Interviewer: The target is a Death-on-curing family protein from Actinomycetes.

Target sequence: MTSHLTVDEAKRFLGRYGFFVRDEGLLAAAVTRPGTSIMGQDAFVSLELKAAVLLGSAARNHPLVDGNKRTSWTLMVLFLWLNGYQHDFDTDSAFDLVVGVAAGRLSLEESSARIADHMVPRES

Starting binder: MEDDFDDENDKRWIELTSAVMKYGSDKLTLDILISVLAEVAGNLKLSEEEVEEIVEEVIEEEEQ

Modelled complex:
Amino acid sequence: MTSHLTVDEAKRFLGRYGFFVRDEGLLAAAVTRPGTSIMGQDAFVSLELKAAVLLGSAARNHPLVDGNKRTSWTLMVLFLWLNGYQHDFDTDSAFDLVVGVAAGRLSLEESSARIADHMVPRES
Amino acid sequence: MEDDFDDENDKRWIELTSAVMKYGSDKLTLDILISVLAEVAGNLKLSEEEVEEIVEEVIEEEEQ
Repeated sequence: MTSHLTVDEAKRFLGRYGFFVRDEGLLAAAVTRPGTSIMGQDAFVSLELKAAVLLGSAARNHPLVDGNKRTSWTLMVLFLWLNGYQHDFDTDSAFDLVVGVAAGRLSLEESSARIADHMVPRES
Repeated sequence: MEDDFDDENDKRWIELTSAVMKYGSDKLTLDILISVLAEVAGNLKLSEEEVEEIVEEVIEEEEQ
């Protein structure tokens, strides 16, 4: 069973850091997209695919005035944590992922594969 | 030039939030984790060692 971030949880993080939400509807769309269901089935089946969808939607939908890349990264790592994972990206590889996704240079397949390569269980 | 400054801050953000996730434990709730992430992200001059200390202190408080 996948654990999903709620819009309220995302808004609590943003409010505490002071990022200004330009369009709450776009924020909600990005946060809820990983759990999209078609005829009772997940549209995004794997955990890494869901994480990539969250990252991409937050980075490209521009729900904030500023900080969309930083927020997209943070929401994605929180999503992994909720599902029992941390990550082992080095900083440059993580930055390249976020920038590549935000710029539209990485497909969902490519970004999910990178996330899958770096997902690490939080506990053994 | 402005992009370069944004890039440096973005990388530091990634580094510090990654440290929070690395040193965090299953004893923290999501609400507490969000608070720690926001505190760390609000001070991009913190070192990784300082982030580890913050997380360990919060874990100790939750174990009480």

Designer: The structures and binding effects here all come from computation, and none has been measured.

Interviewer: If I introduce K11D, L30H and L33A, does predicted binding go down?

Designer: Yes, it drops sharply, and no reliable pose emerges. In the starting binder, K11 forms a salt bridge with target D92, while L30 and L33 on the second helix lie against a hydrophobic patch around target W81. Reversing the charge and stripping that packing could both hurt. The start remains the incumbent.

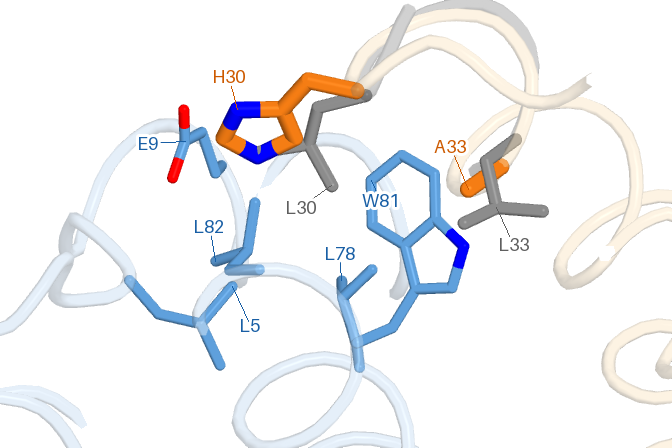
L30H and L33A near target L78, W81 and L82, with old side chains gray, new ones orange and target residues blue. The close-ups each come from a single predicted structure, whose polar contacts are dashed; the text counts only contacts that most of the models share.

Interviewer: Suppose T29R and L37Y go in. What happens to binding?

Designer: It would probably weaken. Loop position 29 only grazes target W81 either way. Y37 keeps the leucine's contacts with target F13 and L78 and adds T74, but its larger, more polar ring may suit that pocket less well.

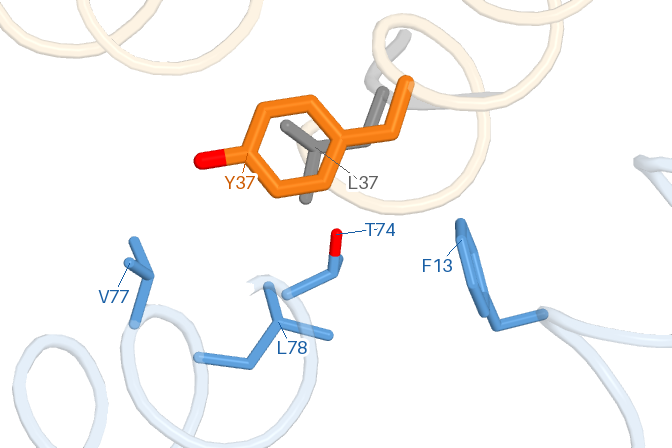
L37Y with target F13, T74 and L78.

Interviewer: Is D26G with L30F a gain, a loss or neutral?

Designer: A predicted gain, and the new incumbent. D26 scarcely reached the target, whereas G26 makes a backbone hydrogen bond with target E123, and neighboring binder S25 bonds to that backbone too. Glycine's flexibility may let the loop settle there. F30 keeps target L5, E9 and L82 and trades W81 for L78. Either edit could be responsible.

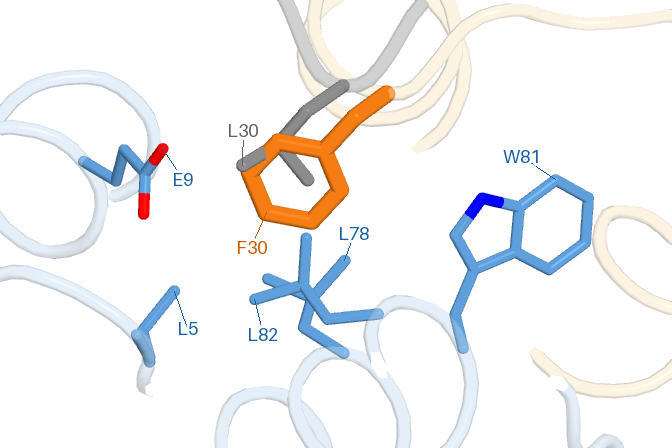
L30F among target L5, L78, W81 and L82.

Interviewer: Would a candidate with L28Y and I34H lose grip?

Designer: Yes, its grip is expected to loosen. Y28 gains packing on target W81, but H34 shifts from target R12 and F13 to F13 and R16, and binder W13 and L37 both lose F13. A polar ring probably fits this hydrophobic cluster less well than isoleucine.

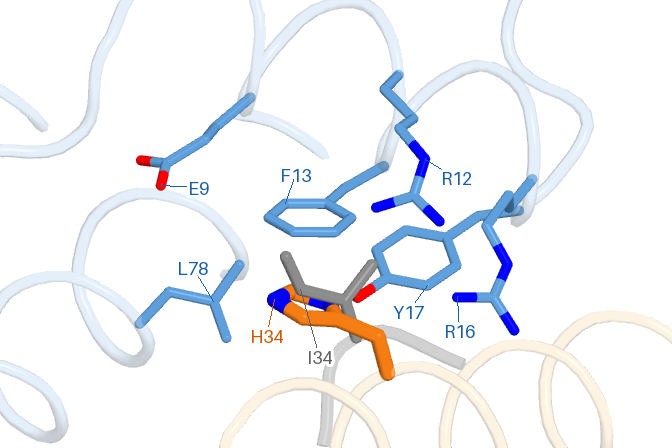
I34H beside target R12, F13 and R16.

Interviewer: Do L28F and A38Q make it hold on more tightly?

Designer: Seemingly not; the modelled hold weakens. F28, like the leucine, hardly meets the target. Q38 adds hydrogen bonds to the backbone of target R12 and F13, but binder S35 and A41 lose theirs to target R16 and Y17. The longer side chain may displace its neighbors.

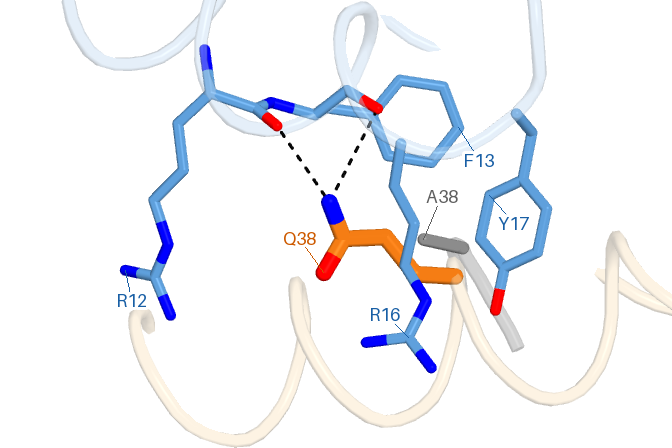
A38Q against target R12, F13, R16 and Y17.

Interviewer: After D7P and W13Y, how well does it bind?

Designer: Probably better, so both carry forward. P7 still rests on target F95, and proline often suits the start of a helix. Y13 keeps the tryptophan's hydrogen bond to target T74 and its packing on Y17 and R70, exchanging F13 and F19 for W73. Binder D3 also gains contacts with target G67 and N68. The edits' separate contributions are unknown.

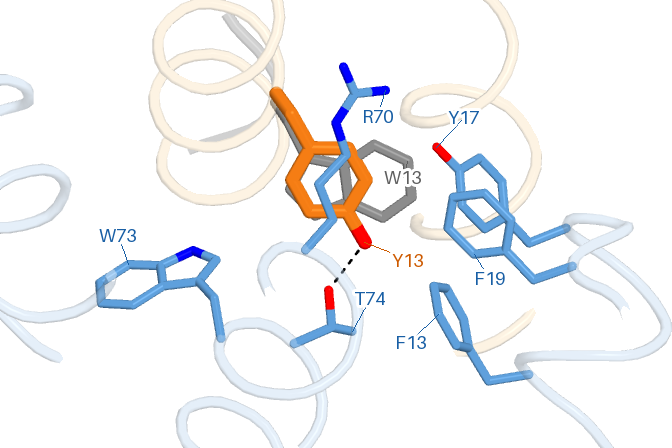
W13Y near target Y17, R70, W73 and T74.

Interviewer: If I introduce D3E, N9D and A41M, does binding fall?

Designer: Yes, it is predicted to fall. D3, in the binder's N-terminal tail, hydrogen-bonds to the backbone of target G67, N68 and K69 and forms a salt bridge with K69. E3 loses all that, and binder D6 loses its bridge to target R70. Position 9 stays peripheral, and M41 still packs on target Y17, adding a backbone bond. The tail's shift may contribute.

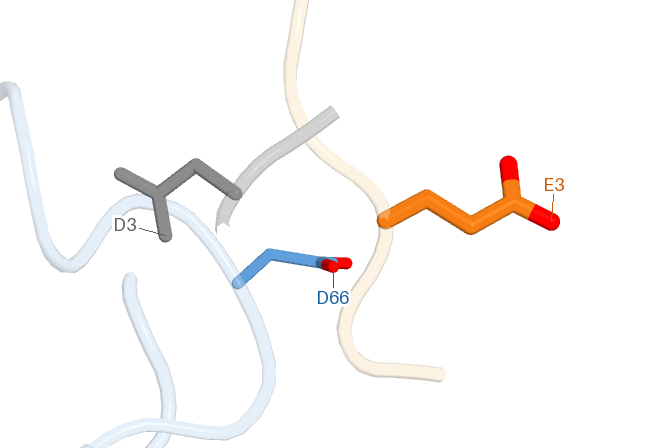
D3E near target D66, with the old binder laid onto the new pose.

Interviewer: Suppose we make K11R, M21Q and S35D. What then?

Designer: Binding would likely improve, making this the incumbent. R11 preserves the salt bridge to target D92. M21 packed on target V77 and W81; Q21 keeps W81, reaches Q86 and hydrogen-bonds to H87, so its amide suits the patch's polar rim. D35 swaps serine's hydrogen bond to target R16 for a salt bridge with R12. Both new polar pairings plausibly help.

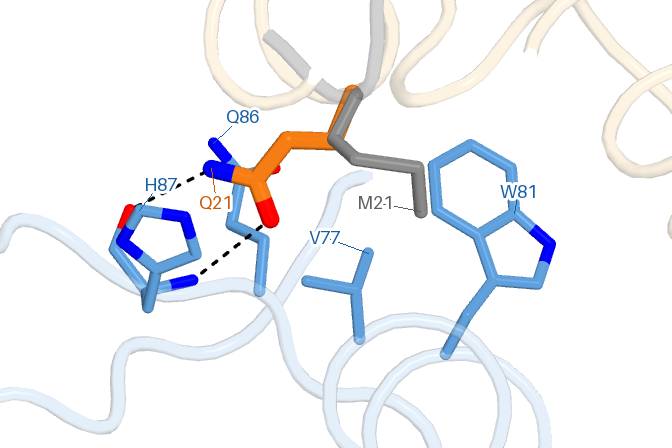
M21Q with target W81, Q86 and H87.

Interviewer: How would you label D6S, I14K and L33E: gain, loss or neutral?

Designer: A large predicted loss, with no trustworthy pose. I14 on the first helix sat among target W73, T91, A94 and F95, and L33 against target L78 and W81. Burying charges at either site is probably costly, and serine cannot keep D6's salt bridge to target R70.

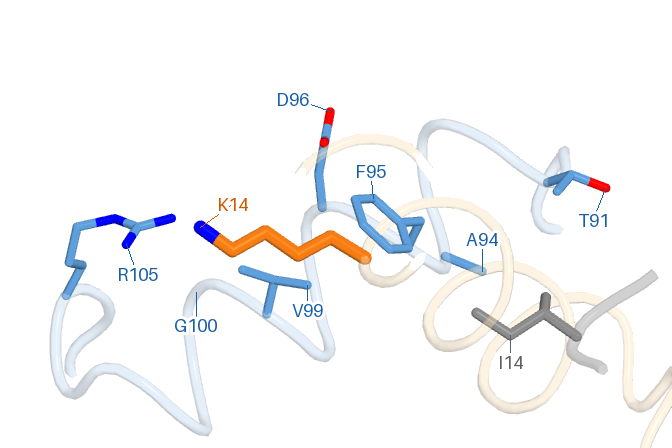
I14K near target T91, A94 and F95, with the variant laid onto the earlier design's pose.

Interviewer: Would D10E and A41L loosen its grip?

Designer: Yes, in the prediction. Yet E10 retains the salt bridge to target R70 and the packing on F95, and L41 retains target F13 and Y17. Some tail contacts change, but the contacts don't clearly explain the decline.

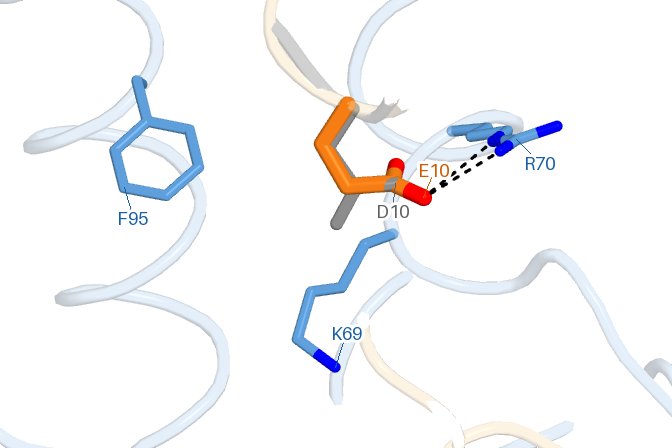
D10E with target K69, R70 and F95.

Interviewer: Does a D3N and A38F candidate hold on more tightly?

Designer: Seemingly not; its predicted hold is far weaker. N3 has no lasting target contact. F38 keeps target F13 and Y17 but loses R16, and binder Y13 loses a hydrogen bond to the backbone of target R70. The ring may be too bulky where alanine fitted closely.

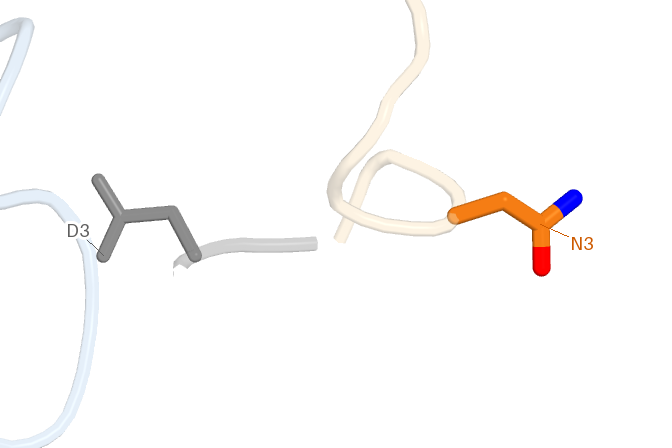
D3N, with the old binder laid onto the new pose and no target residue near enough to draw.

Interviewer: How well does it bind after M1P and A41L?

Designer: Probably less well. M1 packed against target H62 and hydrogen-bonded to it through the backbone; P1 does neither. Binder D4 takes over backbone bonds to target G67 and N68 from D3. L41 touches the same target F13 and Y17 as alanine, so its bulk brings no new partner.

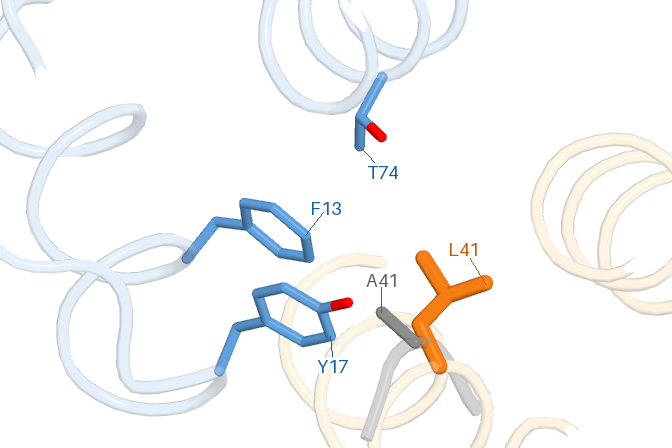
A41L beside target F13 and Y17.

Interviewer: If I introduce D6E, F30I and L37I, does binding go down?

Designer: Yes, computed binding drops. E6 loses the bridge to target R70. The incumbent's F30 spans target L5, E9, L78, W81 and L82, but I30 misses L5 and W81, and I37 loses target L78. These beta-branched side chains seem to cover the patch less fully.

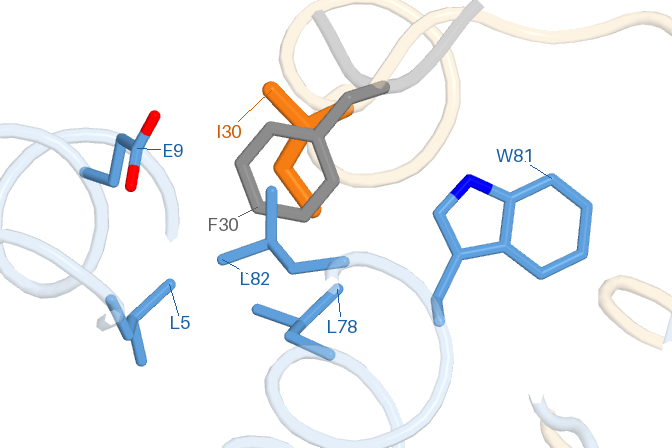
F30I among target L5, L78, W81 and L82.

Interviewer: Suppose M1Q, D3N and D35E are introduced. What happens?

Designer: Probably little change, and the incumbent stays. E35 forms a salt bridge with target R16 instead of R12. Q1 and N3 lose steady contact, and binder D6 loses target R70. Unless E35 compensates, the tail matters less than its contacts suggest, which cautions against blaming it for earlier losses.

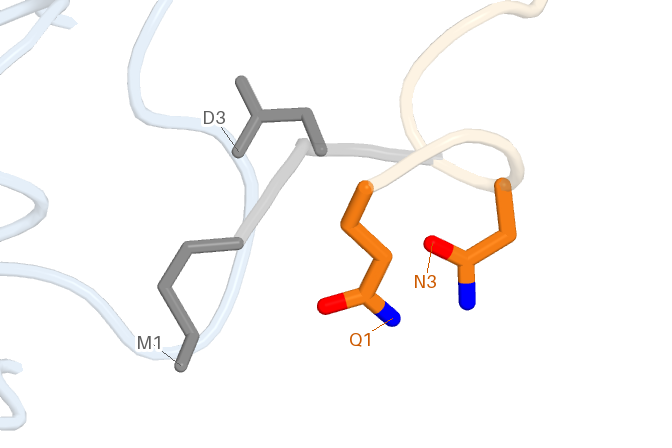
D3N and M1Q, with the old binder laid onto the new pose and no target residue within drawing range.

Interviewer: Gain, loss or neutral for D4E, I14R and S25D?

Designer: A heavy predicted loss. R14 still touches target W73, A94 and F95, but puts a charge among them, as lysine would. D25 gives up serine's hydrogen bonds to target Q86 and E123. E4 loses a backbone bond to target D66 while staying near its like charge. I suspect position 14 most, though it never changes alone.

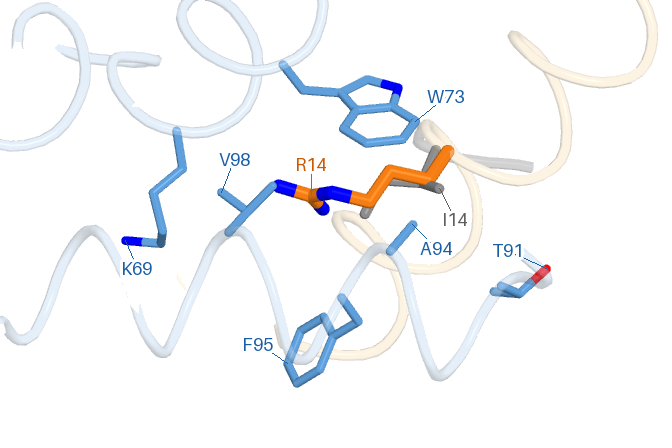
I14R among target W73, A94, F95 and V98.

Interviewer: Would it lose grip with D3N and D10M?

Designer: Yes, its modelled grip slackens. N3 touches only target D66. M10 packs more widely, on target K69, R70, F95 and V98, but loses the R70 salt bridge, as does binder D6. Since D3N appeared in a neutral candidate, the missing charge at 10 is the likelier cause.

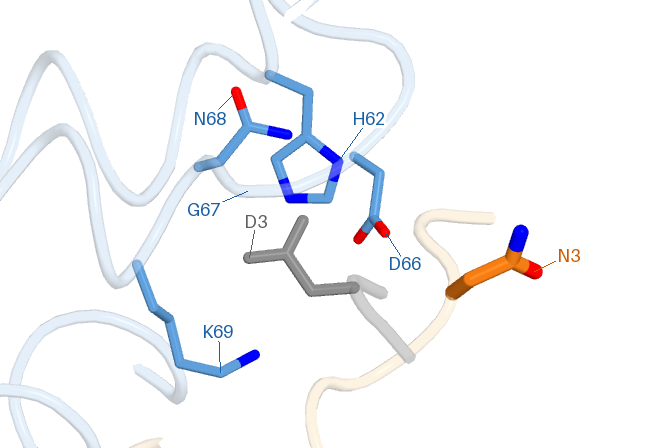
D3N near target D66, G67, N68 and K69.

Interviewer: Do D10Q, F30W and D31W tighten its hold?

Designer: Seemingly not; the predicted hold loosens. W30 keeps phenylalanine's partners and adds a hydrogen bond to target E9. But Q10 and W31 give up salt bridges to target R70 and R12, respectively, and packing there apparently fails to make up for them.

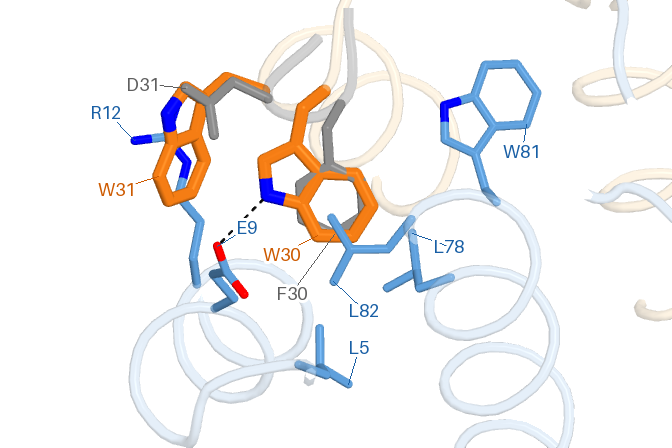
F30W and D31W with target E9, R12, L78 and W81.

Interviewer: After E15S, D31F and A38R, how does it bind?

Designer: Probably less well. Position 15 only brushes target T91 either way. F31 loses the salt bridge to target R12, and R38, though it bonds to that residue's backbone, brings a positive charge close to it. Replacing attraction with repulsion plausibly hurts.

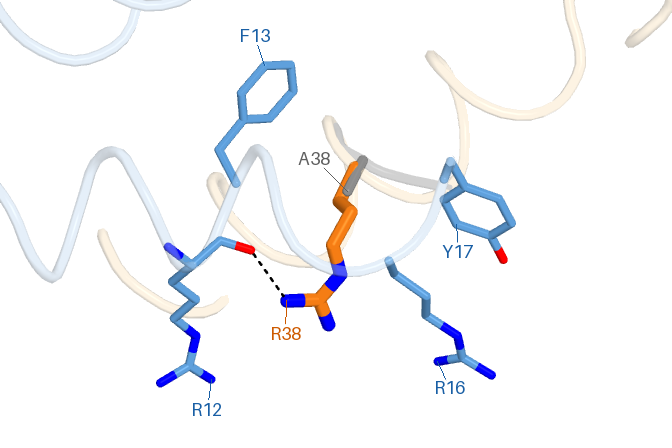
A38R against target R12, F13, R16 and Y17.

Interviewer: Which design is best overall, and what does this target want?

Designer: The incumbent carrying D7P, K11R, W13Y, M21Q, D26G, L30F and S35D. It is predicted to bind far better than the start, with a confidently modelled interface.

Final binder: MEDDFDPENDRRYIELTSAVQKYGSGKLTFDILIDVLAEVAGNLKLSEEEVEEIVEEVIEEEEQ

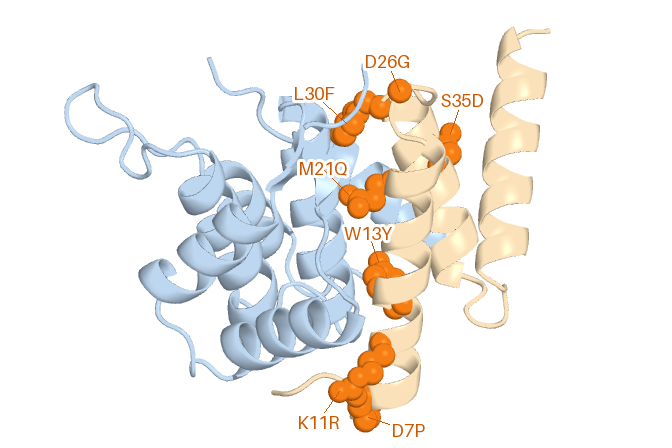
The final complex, with the target pale blue, the binder pale orange and side chains that differ from the start as orange spheres.

Designer: Edits came in groups, so these preferences are inferences. The predictions favor a hydrophobic core: binder I14 against target W73 and F95, F30 and L33 against target L78 and W81, and I34 and L37 against target F13, with small alanines at 38 and 41 close by.

Around it, they favor binder D10 facing target R70, acids at 31 and 35 facing target R12 and R16, and a positive residue at 11 facing target D92. Binder Y13, Q21 and the S25–G26 loop supply hydrogen bonds to target T74, H87 and E123, respectively. The tail's importance is less certain.

They disfavor charges at 14 or 33, polar rings in the second helix's core, bulk at 38 or 41, and trading salt bridges for extra packing.